Designing a nanobody against CWF19-like protein 2

The target is CWF19-like protein 2 from Rhabditida, possibly a single domain of it. Its binding site spans helices and loops, mixing hydrophobic and charged residues.

Target sequence: MAKALPRRLYVYRAFHEHKRLEKSFDDCARCIDSSKLAKHNIIAIGINTYLAVVEWDGLDEEHCIIVPTQHSSSTIQLDENVWDEMRLWRKGLVAMWKQEGKDCVFMEMSRHVDSNPHVIVECIPLDVEMGDVAPIYFKKAINECEGEYMDNKKLIETKDLRKQIPKGFSYFAVDFGLSNGFAHVIENHELFPSNFGTEIIAGMLDLPPKKWRKREKDDLAKQRSRAEKFKKMWEPYDWTKRLRKQDDEA

Starting nanobody, 120 residues: QVQLVESGGGLVQAGGSLRLSCAASGFTFILNYMAWFRRAPGKEREFVAYISILGRYTEYTDSVKGRFTISRDHAKNTVSLQMNSLRPEDTAVYYCAKSMLASLLERGYWGQGTRVTVSA

Backbone model:
């Protein structure tokens, strides 16, 4: 009699977890249907993803993000079609920046924290000399991070991130243009910097500390100016028009 | 094989100056932030200064601003701390540190330190 786990306690805990998740969705500024989404920064919208310029003073004037329209904590959890669409943006961006004589990096930070943040892929152009050395910087920085007693290898050389990182794990991932890159499984959230990738690039480029310490929103006029300039530059590479005509380059 | 060897410590009167030096080896110097930390007797270690990878940016703890200057020499693989207008409260063991990320300098690699004593 009465030795079983109380159903009220189980329901109470499930109810509170559900309320916490609902709050994270309501607070999200990245979901396509969110009233908090800075629509003036959106460059183009695909079927399940969008491209936007960042709302802060980024590492470069063309610093942008690729974002799934629906809330997800990581790219490795995305359905195949959404994953593939996220990658179509990268192909377009590489083509655009190659025409300008530039390389680029793509970065993801996926943390499983209470705020349940909406995943973004940060996209940053680099001049060719910096692009050539970027893999060395990231490799060495990853090998220096966290403590000696980790369950996972510090450096994962990626081929297919989805097969190499179990779903539900926290991680940092970086790709260099369309080439394979690196990943790191985050085990000690308190020891791993929340702005890890930003700090590496800012250090590599010897940028002022304000570029990596805090992401304060830029003046609205500056945001709109960057978005307008980016839209003009992006227009010839906008694959979303080709997707609507069923010219899938995948 | 990483080595940071501090030198230049000693006894100095209040108001005097010292120049600390840190010789670095066993890693790629030009990929790292360099920093000085210190530990006063009976106190916890504290940040003193850092210098960015190419040396363009420096930061100092408030108590040493205007008195201390950090610098680095790529050709010699050294970092220095020029300490002017020294005060008795600057008495500490001074440590050189390195990291590829400024936010990780406190948990980075540290040398053995050099002792600075400032007499009244």
């Amino acid at each position: 009699m009465a030795k079983a786990l109380p159903r009220r306690l189980y329901v109470y805990r499930a109810f509170h977890e559900h309320k916490r998740l609902e709050k994270s969705f309501d607070d999200c500024a990245r979901c396509i249907d969110s009233s908090k989404l800075a629509k003036h920064n959106i460059i183009a919208i695909g079927i399940n993803t969008y491209l936007a310029v960042v709302e802060w003073d980024g590492l470069d004037e063309e610093h942008c993000i690729i974002v799934p329209t629906q809330h997800s904590s990581s790219t490795i959890q995305l359905d195949e079609n959404v994953w593939d669409e996220m990658r179509l943006w990268r192909k377009g961006l590489v083509a655009m920046w190659k025409q300008e004589g530039k390389d680029c990096v793509f970065m993801e930070m996926s943390r499983h924290v209470d705020s349940n943040p909406h995943v973004i892929v940060e996209c940053i152009p680099l001049d060719v000399e910096m692009g050539d050395v970027a893999p060395i910087y990231f490799k060495k920085a990853i090998n220096e991070c966290e403590g000696e007693y980790m369950d996972n290898k510090k450096l994962i050389e990626t081929k297919d991130l989805r097969k190499q990182i179990p779903k539900g794990f926290s991680y940092f991932a970086v790709d260099f243009g369309l080439s394979n890159g690196f990943a790191h499984v985050i085990e000690n959230h308190e020891l791993f910097p929340s702005n890890f990738g930003t700090e590496i690039i800012a250090g590599m480029l010897d940028l002022p500390p304000k570029k990596w310490r805090k992401r304060e929103k830029d003046d609205l006029a500056k945001q709109r100016s960057r978005a307008e300039k980016f839209k003009k530059m992006w227009e010839p590479y906008d694959w979303t028009k080709r997707l609507r005509k069923q010219d899938d380059e995948a | 094989q990483v080595q940071l060897v501090e030198s230049g410590g000693g006894l100095v009167q209040a108001g005097g100056s010292l120049r600390l030096s840190c010789a670095a080896s066993g890693f790629t110097f030009i990929l790292n932030y360099m920093a000085w930390f210190r530990r006063a007797p009976g106190k916890e270690r504290e940040f003193v200064a850092y210098i960015s990878i190419l040396g363009r940016y420096t930061e100092y703890t408030d108590s040493v601003k205007g008195r201390f200057t950090i610098s680095r020499d790529h050709a010699k693989n050294t970092v220095s701390l020029q300490m002017n207008s020294l005060r008795p409260e600057d008495t500490a063991v001074y440590y050189c540190a390195k990291s590829m990320l400024a936010s990780l300098l406190e948990r980075g690699y540290w040398g053995q330190g050099t002792r600075v004593t400032v007499s009244a």

All structures and outcomes here are computed, and none has been measured. Numbering runs sequentially along each chain and follows no antibody scheme. Each candidate mutates the best design so far within the nanobody's binding loops, CDR1 to CDR3.

1. Problem: Predict how Ser52 to Tyr, in CDR2, shifts affinity.

Solution: Downward; predicted affinity drops. Serine hydrogen-bonds to target Asp206, whereas tyrosine reaches target Pro209 and Trp212. Binder residues 53, 54 and 56 each lose a hydrogen bond, suggesting that the large ring pushes CDR2 out of position.

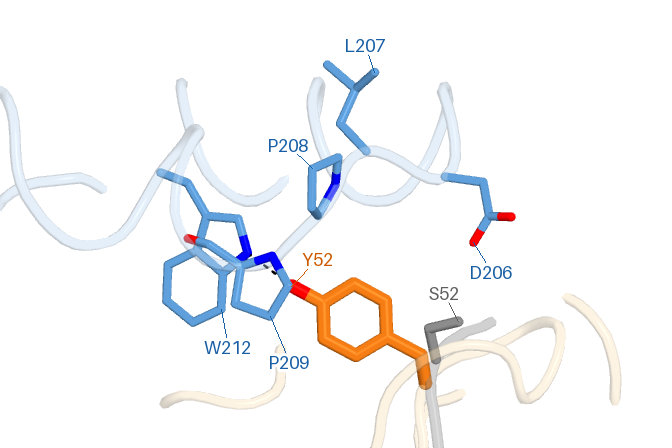
Ser52 to Tyr, with the old side chain gray, the new one orange, and target residues, including Asp206, Pro209 and Trp212, blue. In every panel, a dashed line is a polar contact in that particular model; the description keeps to bonds found in a majority of the models.

2. Problem: Summarise the binding consequence of Ser52 to Arg with Leu54 to Arg.

Solution: Greatly reduced predicted binding. The arginines trade hydrogen bonds with target Asp206 for bonds to the target backbone at Gly203 and Met204, while binder Tyr33 and Ile53 lose their contacts. Crowding is plausible, but neither mutation can be blamed alone.

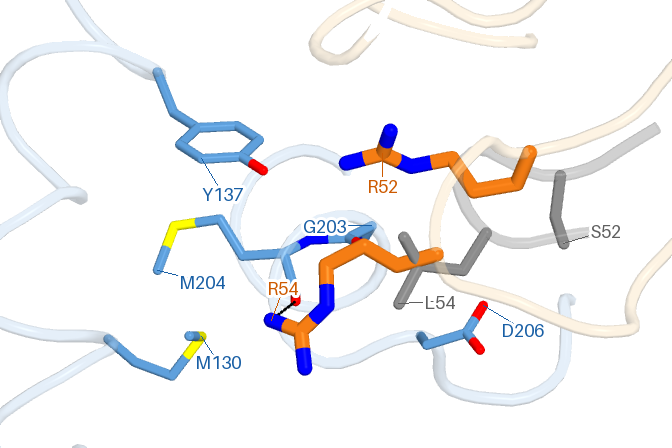
Ser52 to Arg and Leu54 to Arg, with target Gly203, Met204 and Asp206.

3. Problem: In your opinion, does Ser103 to Asn, in CDR3, push affinity up or down?

Solution: Down, by prediction. Serine bonds to target Glu199 through both backbone and side chain. Asparagine lies against the glutamate but keeps only the backbone bond, so the short hydroxyl probably suits this carboxylate better.

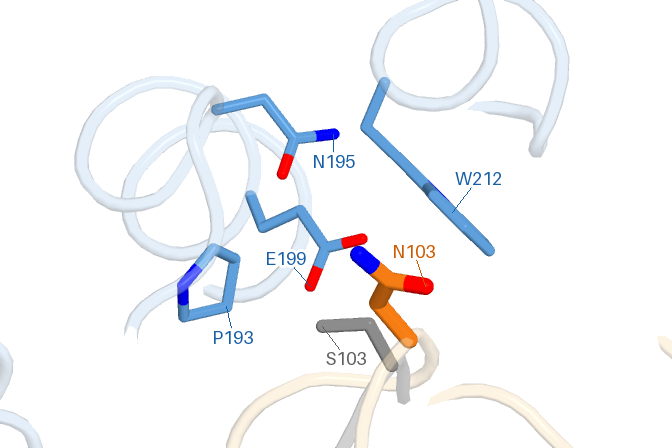
Ser103 to Asn, with target Pro193, Glu199 and Trp212.

4. Problem: Should Ser52 to Thr with Ile53 to Arg be avoided?

Solution: Not necessarily; the pair is predicted to be neutral. Threonine, another small hydroxyl residue, preserves the bond to target Asp206. Position 53 gives up its backbone bond to that residue, but arginine lies against target Tyr137 and Met204 and bonds to the Gly203 backbone, perhaps compensating. Neither mutation is kept.

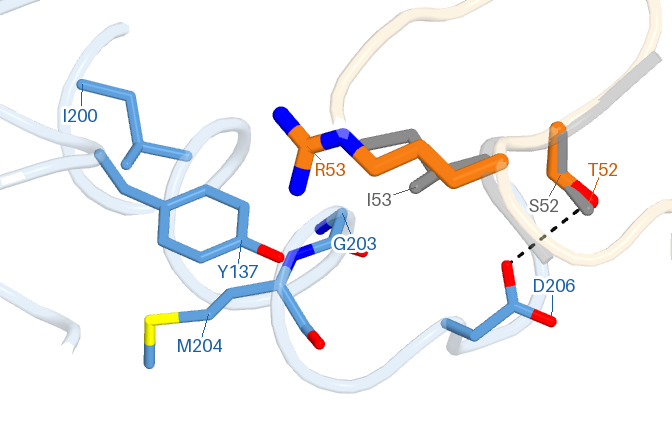
Ser52 to Thr and Ile53 to Arg, with target Tyr137, Gly203, Met204 and Asp206.

5. Problem: Predict the direction in which Ser52 to His moves affinity.

Solution: Downward; affinity is expected to fall. Histidine exchanges the bond to target Asp206 for contact with Pro209, and the same neighbouring CDR2 bonds disappear as with tyrosine. Size again seems the likely cause.

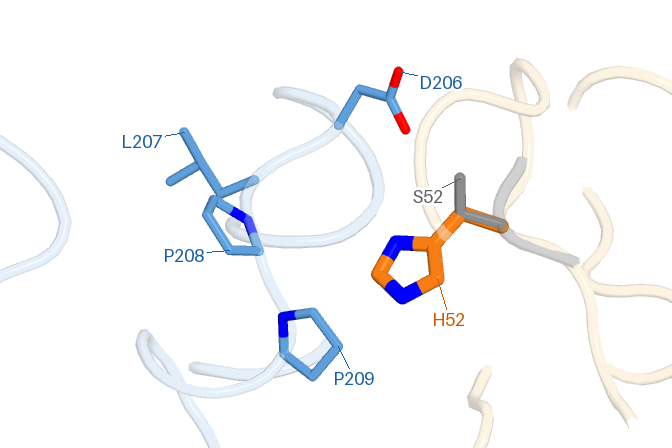
Ser52 to His, with target Asp206 through Pro209.

6. Problem: Summarise the effect of Tyr57 to Ala, in CDR2, with Ser99 to Thr, in CDR3.

Solution: Much weaker modelled binding. Tyrosine covers the target from Asp206 through Pro209, whereas alanine only grazes Asp206. Position 99 has no lasting target contact before or after, so the missing ring is a plausible cause, though it is not tested alone.

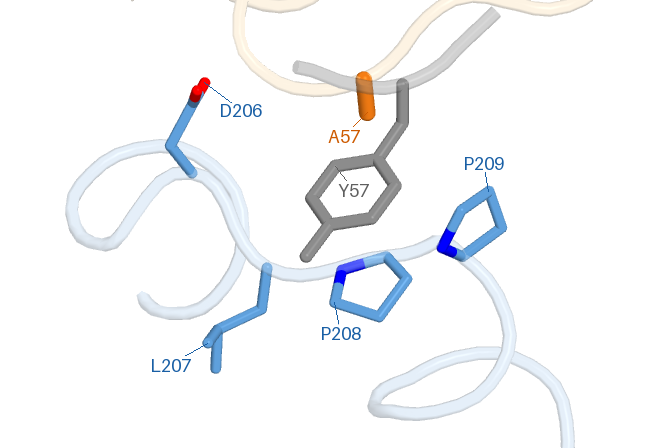
Tyr57 to Ala, with target Asp206, Leu207, Pro208 and Pro209.

7. Problem: Would you say Ile53 to Leu pushes affinity up or down?

Solution: Neither direction, the prediction suggests. Leucine, similar in size and hydrophobicity, keeps both the contact with target Gly203 and the backbone bond to Asp206. It is not carried forward.

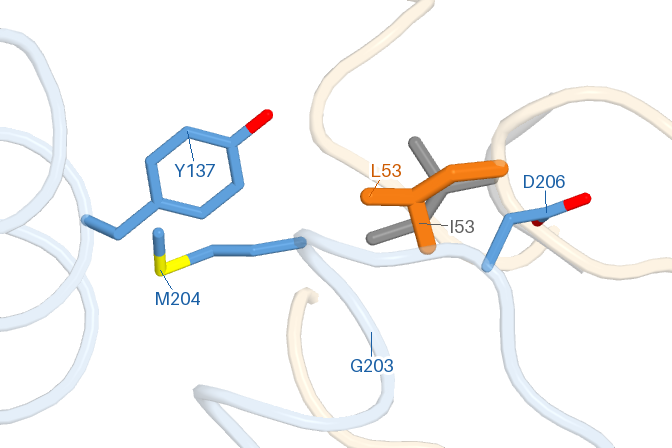
Ile53 to Leu, with target Gly203 and Asp206.

8. Problem: Should Ala102 to Arg, in CDR3, be avoided?

Solution: Not necessarily; computed binding is about the same. Arginine still touches target Trp212, but loses the backbone bond to target Glu199 and approaches the like charge of target Arg213. The contacts do not explain why this is tolerated. Alanine stays.

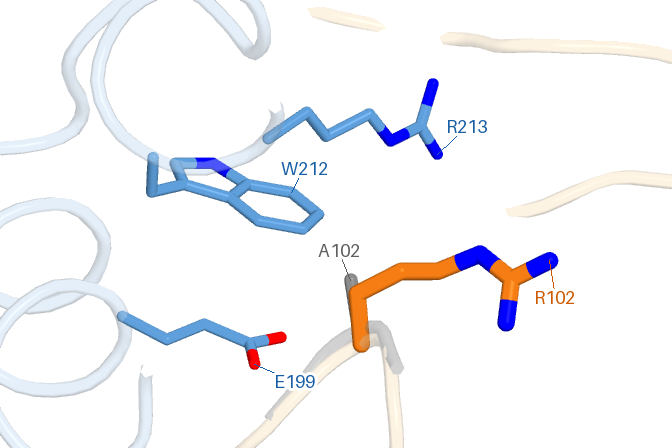
Ala102 to Arg, with target Glu199, Trp212 and Arg213.

9. Problem: Predict how Tyr57 to Leu with Ser103 to Asn shifts affinity.

Solution: Sharply downward in the prediction. The candidate cannot be placed reliably on the target, so its contacts are unknown. Ser103 to Asn costs less by itself, suggesting that removing the ring from target Asp206 through Pro209 adds to the damage.

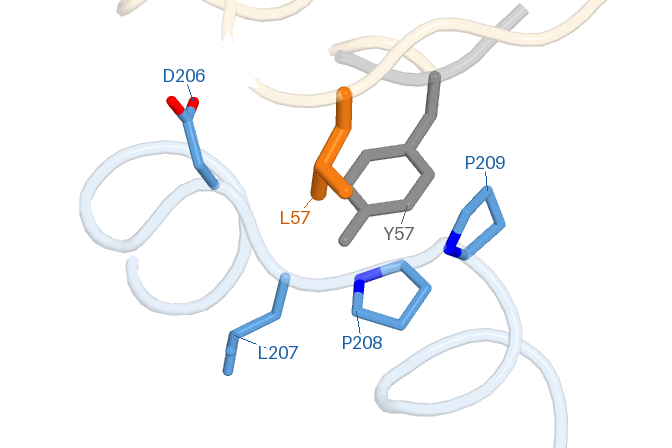
Tyr57 to Leu, with target Asp206 through Pro209.

10. Problem: Summarise the binding consequence of Ser99 to Lys.

Solution: Reduced predicted binding. Neither residue contacts the target consistently, yet the nanobody shifts, perhaps to accommodate the longer side chain. Binder Gly55 and Ala102 gain contacts, but salt bridges break between binder Arg56 and target Asp206, and between binder Glu59 and target Arg213.

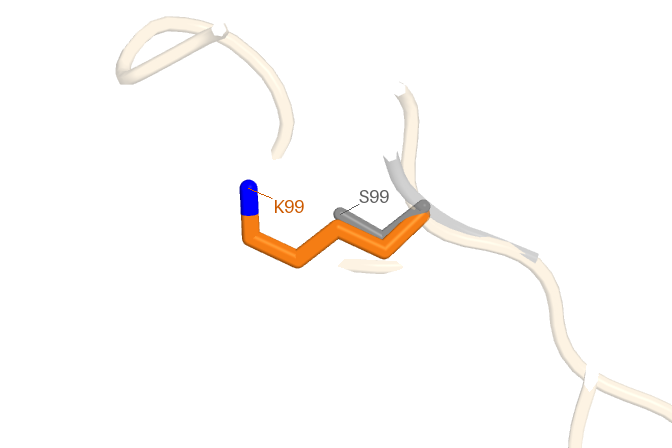
Ser99 to Lys, with the old binder laid onto the new pose and no target residue near enough to draw.

11. Problem: In your view, does Arg107 to Glu, in CDR3, raise or lower affinity?

Solution: Neither, it seems from the model. Both side chains rest against target Leu191, a contact apparently indifferent to charge. The starting design remains the best design so far.

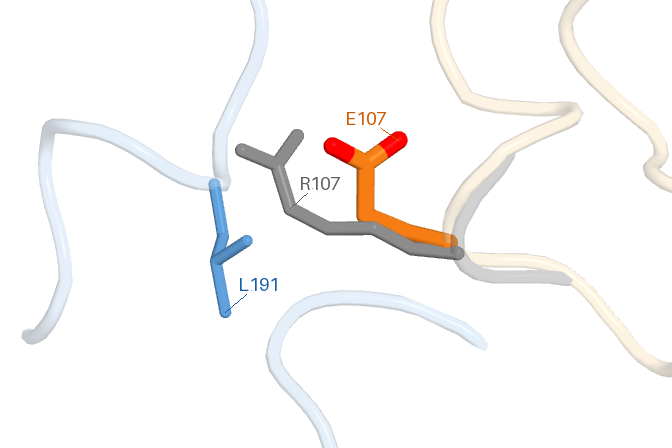
Arg107 to Glu, with target Leu191.

12. Problem: Should Tyr33 to Gly, in CDR1, with Ile53 to Leu be avoided?

Solution: Yes, predicted binding drops steeply. Both original residues touch target Gly203, and the candidate has no dependable placement. Since Ile53 to Leu is neutral alone, the likely cause is glycine, which removes a ring and may loosen the backbone.

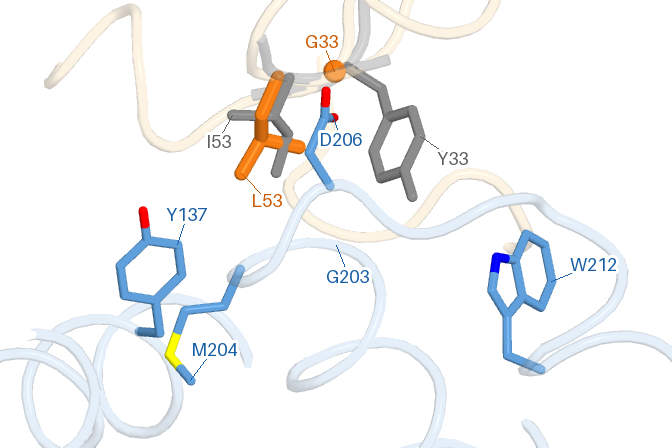
Tyr33 to Gly and Ile53 to Leu, with target Gly203, Asp206 and Trp212.

13. Problem: Predict the direction in which Leu54 to Tyr shifts affinity.

Solution: Upward; predicted affinity rises. Leucine touches target Asp206 and bonds to it through the backbone. Tyrosine still touches it but bonds instead to target Tyr137 and the Met204 backbone. The reach of its hydroxyl apparently outweighs the losses, which include the bonds from binder Ser52 and Ile53 to Asp206 and the packing of binder Tyr33 against target Gly203. This becomes the best design so far.

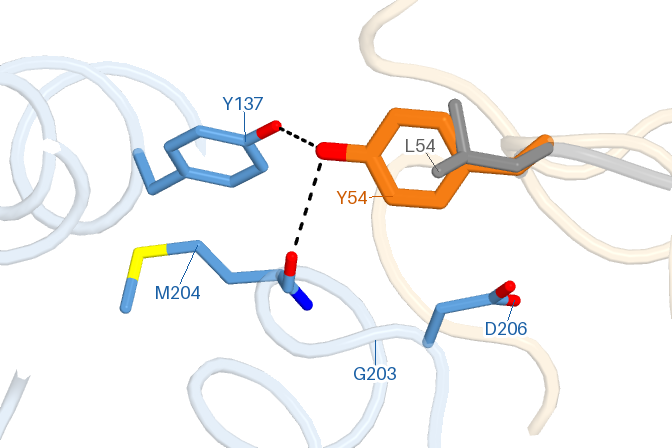
Leu54 to Tyr, with target Tyr137, Met204 and Asp206.

14. Problem: Summarise the effect of Tyr33 to Ser with Ser103 to Leu.

Solution: Greatly reduced computed binding, with no trustworthy arrangement of the complex. Leucine cannot supply the hydroxyl bond to target Glu199. Binder Tyr33 by now only brushes target Gly203 and Trp212, but may support the binding loops. The two effects cannot be separated.

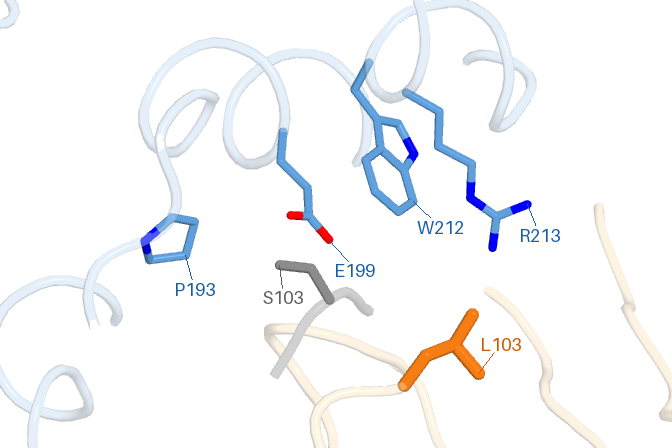
Ser103 to Leu, laid onto the earlier design's pose, with target Glu199 and Trp212.

15. Problem: Do you think Leu104 to Ser, in CDR3, pushes affinity up or down?

Solution: Neither; expected affinity holds roughly steady. Serine loses most of leucine's contact with target Pro193, but binder Leu101 now meets that proline, possibly making up the difference. The mutation is not kept.

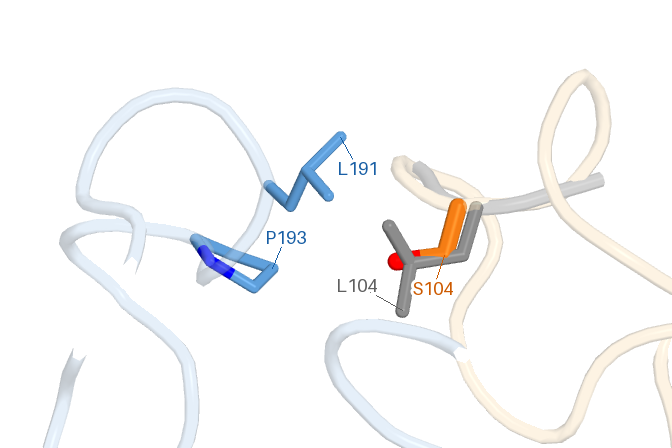
Leu104 to Ser, with target Leu191 and Pro193.

16. Problem: Should Leu31 to Met, in CDR1, be avoided?

Solution: No, it boosts predicted binding. Methionine retains leucine's contacts with target Tyr137 and Lys140 and also reaches Ile136. Its longer, flexible chain probably fits this helix surface better. It joins Tyr54 in the best design so far.

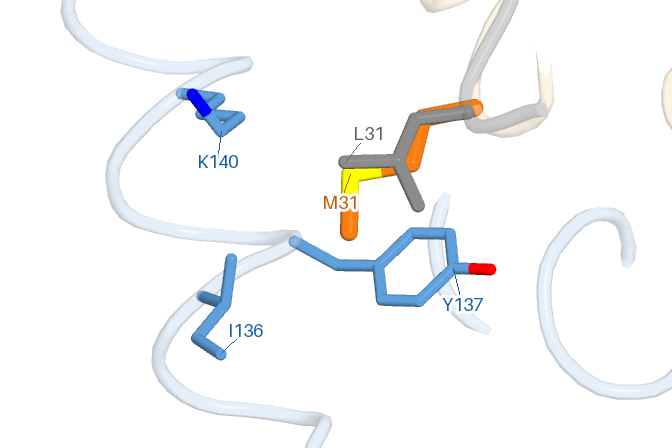
Leu31 to Met, with target Ile136, Tyr137 and Lys140.

17. Problem: Predict how Ile30 to Ser with Asn32 to Tyr, both in CDR1, shifts affinity.

Solution: Upward; modelled affinity rises. Position 30 only skims target Tyr137 either way. Asparagine scarcely reaches target Glu144, whereas tyrosine lies against it and hydrogen-bonds to it, while binder Met100 loses that contact. Tyrosine offers a plausible explanation, but neither mutation is tested alone. Both are kept.

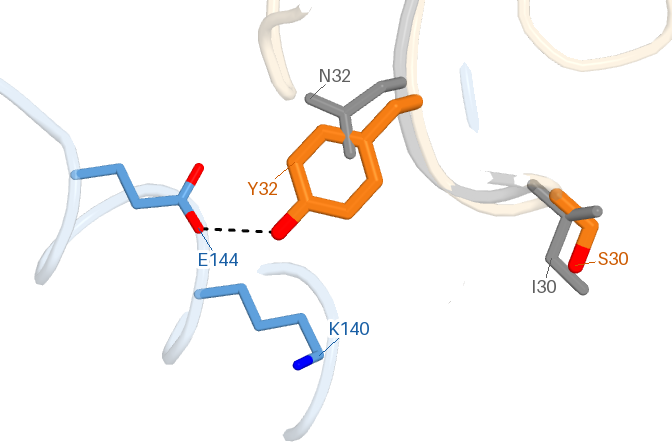
Ile30 to Ser and Asn32 to Tyr, with target Lys140 and Glu144.

The best design overall combines Ile30 to Ser, Leu31 to Met, Asn32 to Tyr and Leu54 to Tyr. It is predicted to bind far better than the start, with a confidently modelled interface.

Final sequence: QVQLVESGGGLVQAGGSLRLSCAASGFTFSMYYMAWFRRAPGKEREFVAYISIYGRYTEYTDSVKGRFTISRDHAKNTVSLQMNSLRPEDTAVYYCAKSMLASLLERGYWGQGTRVTVSA

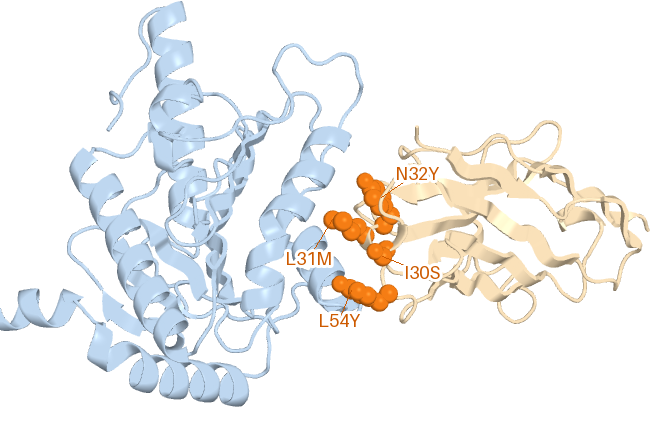
The final complex, with the target pale blue, the binder pale orange and side chains that differ from the start as orange spheres.

Along the target helix from Ile136 to Glu144, the predictions favor a flexible hydrophobic methionine at binder position 31 and tyrosine at 32, the latter tested only with Ser30. Binder Met100 covers the same helix.

Around target Gly203 to Pro209, they favor tyrosine at binder position 54 for hydrogen bonding, tyrosine at 57 for broad packing, and a small serine or threonine at 52. Binder Arg56 and Glu59 pair with the opposite charges of target Asp206 and Arg213, and binder Tyr50 also bonds to that arginine.

At target Phe196 to Ile200, binder Leu101 supplies hydrophobic contact, while the backbone at binder positions 102 and 103 and the Ser103 hydroxyl hold target Glu199.

Binder positions 53, 102, 104 and 107 tolerate some change without predicted gain. The predictions favor keeping Tyr33, Tyr57 and Ser103, and avoiding bulky residues at 52 and lysine at 99.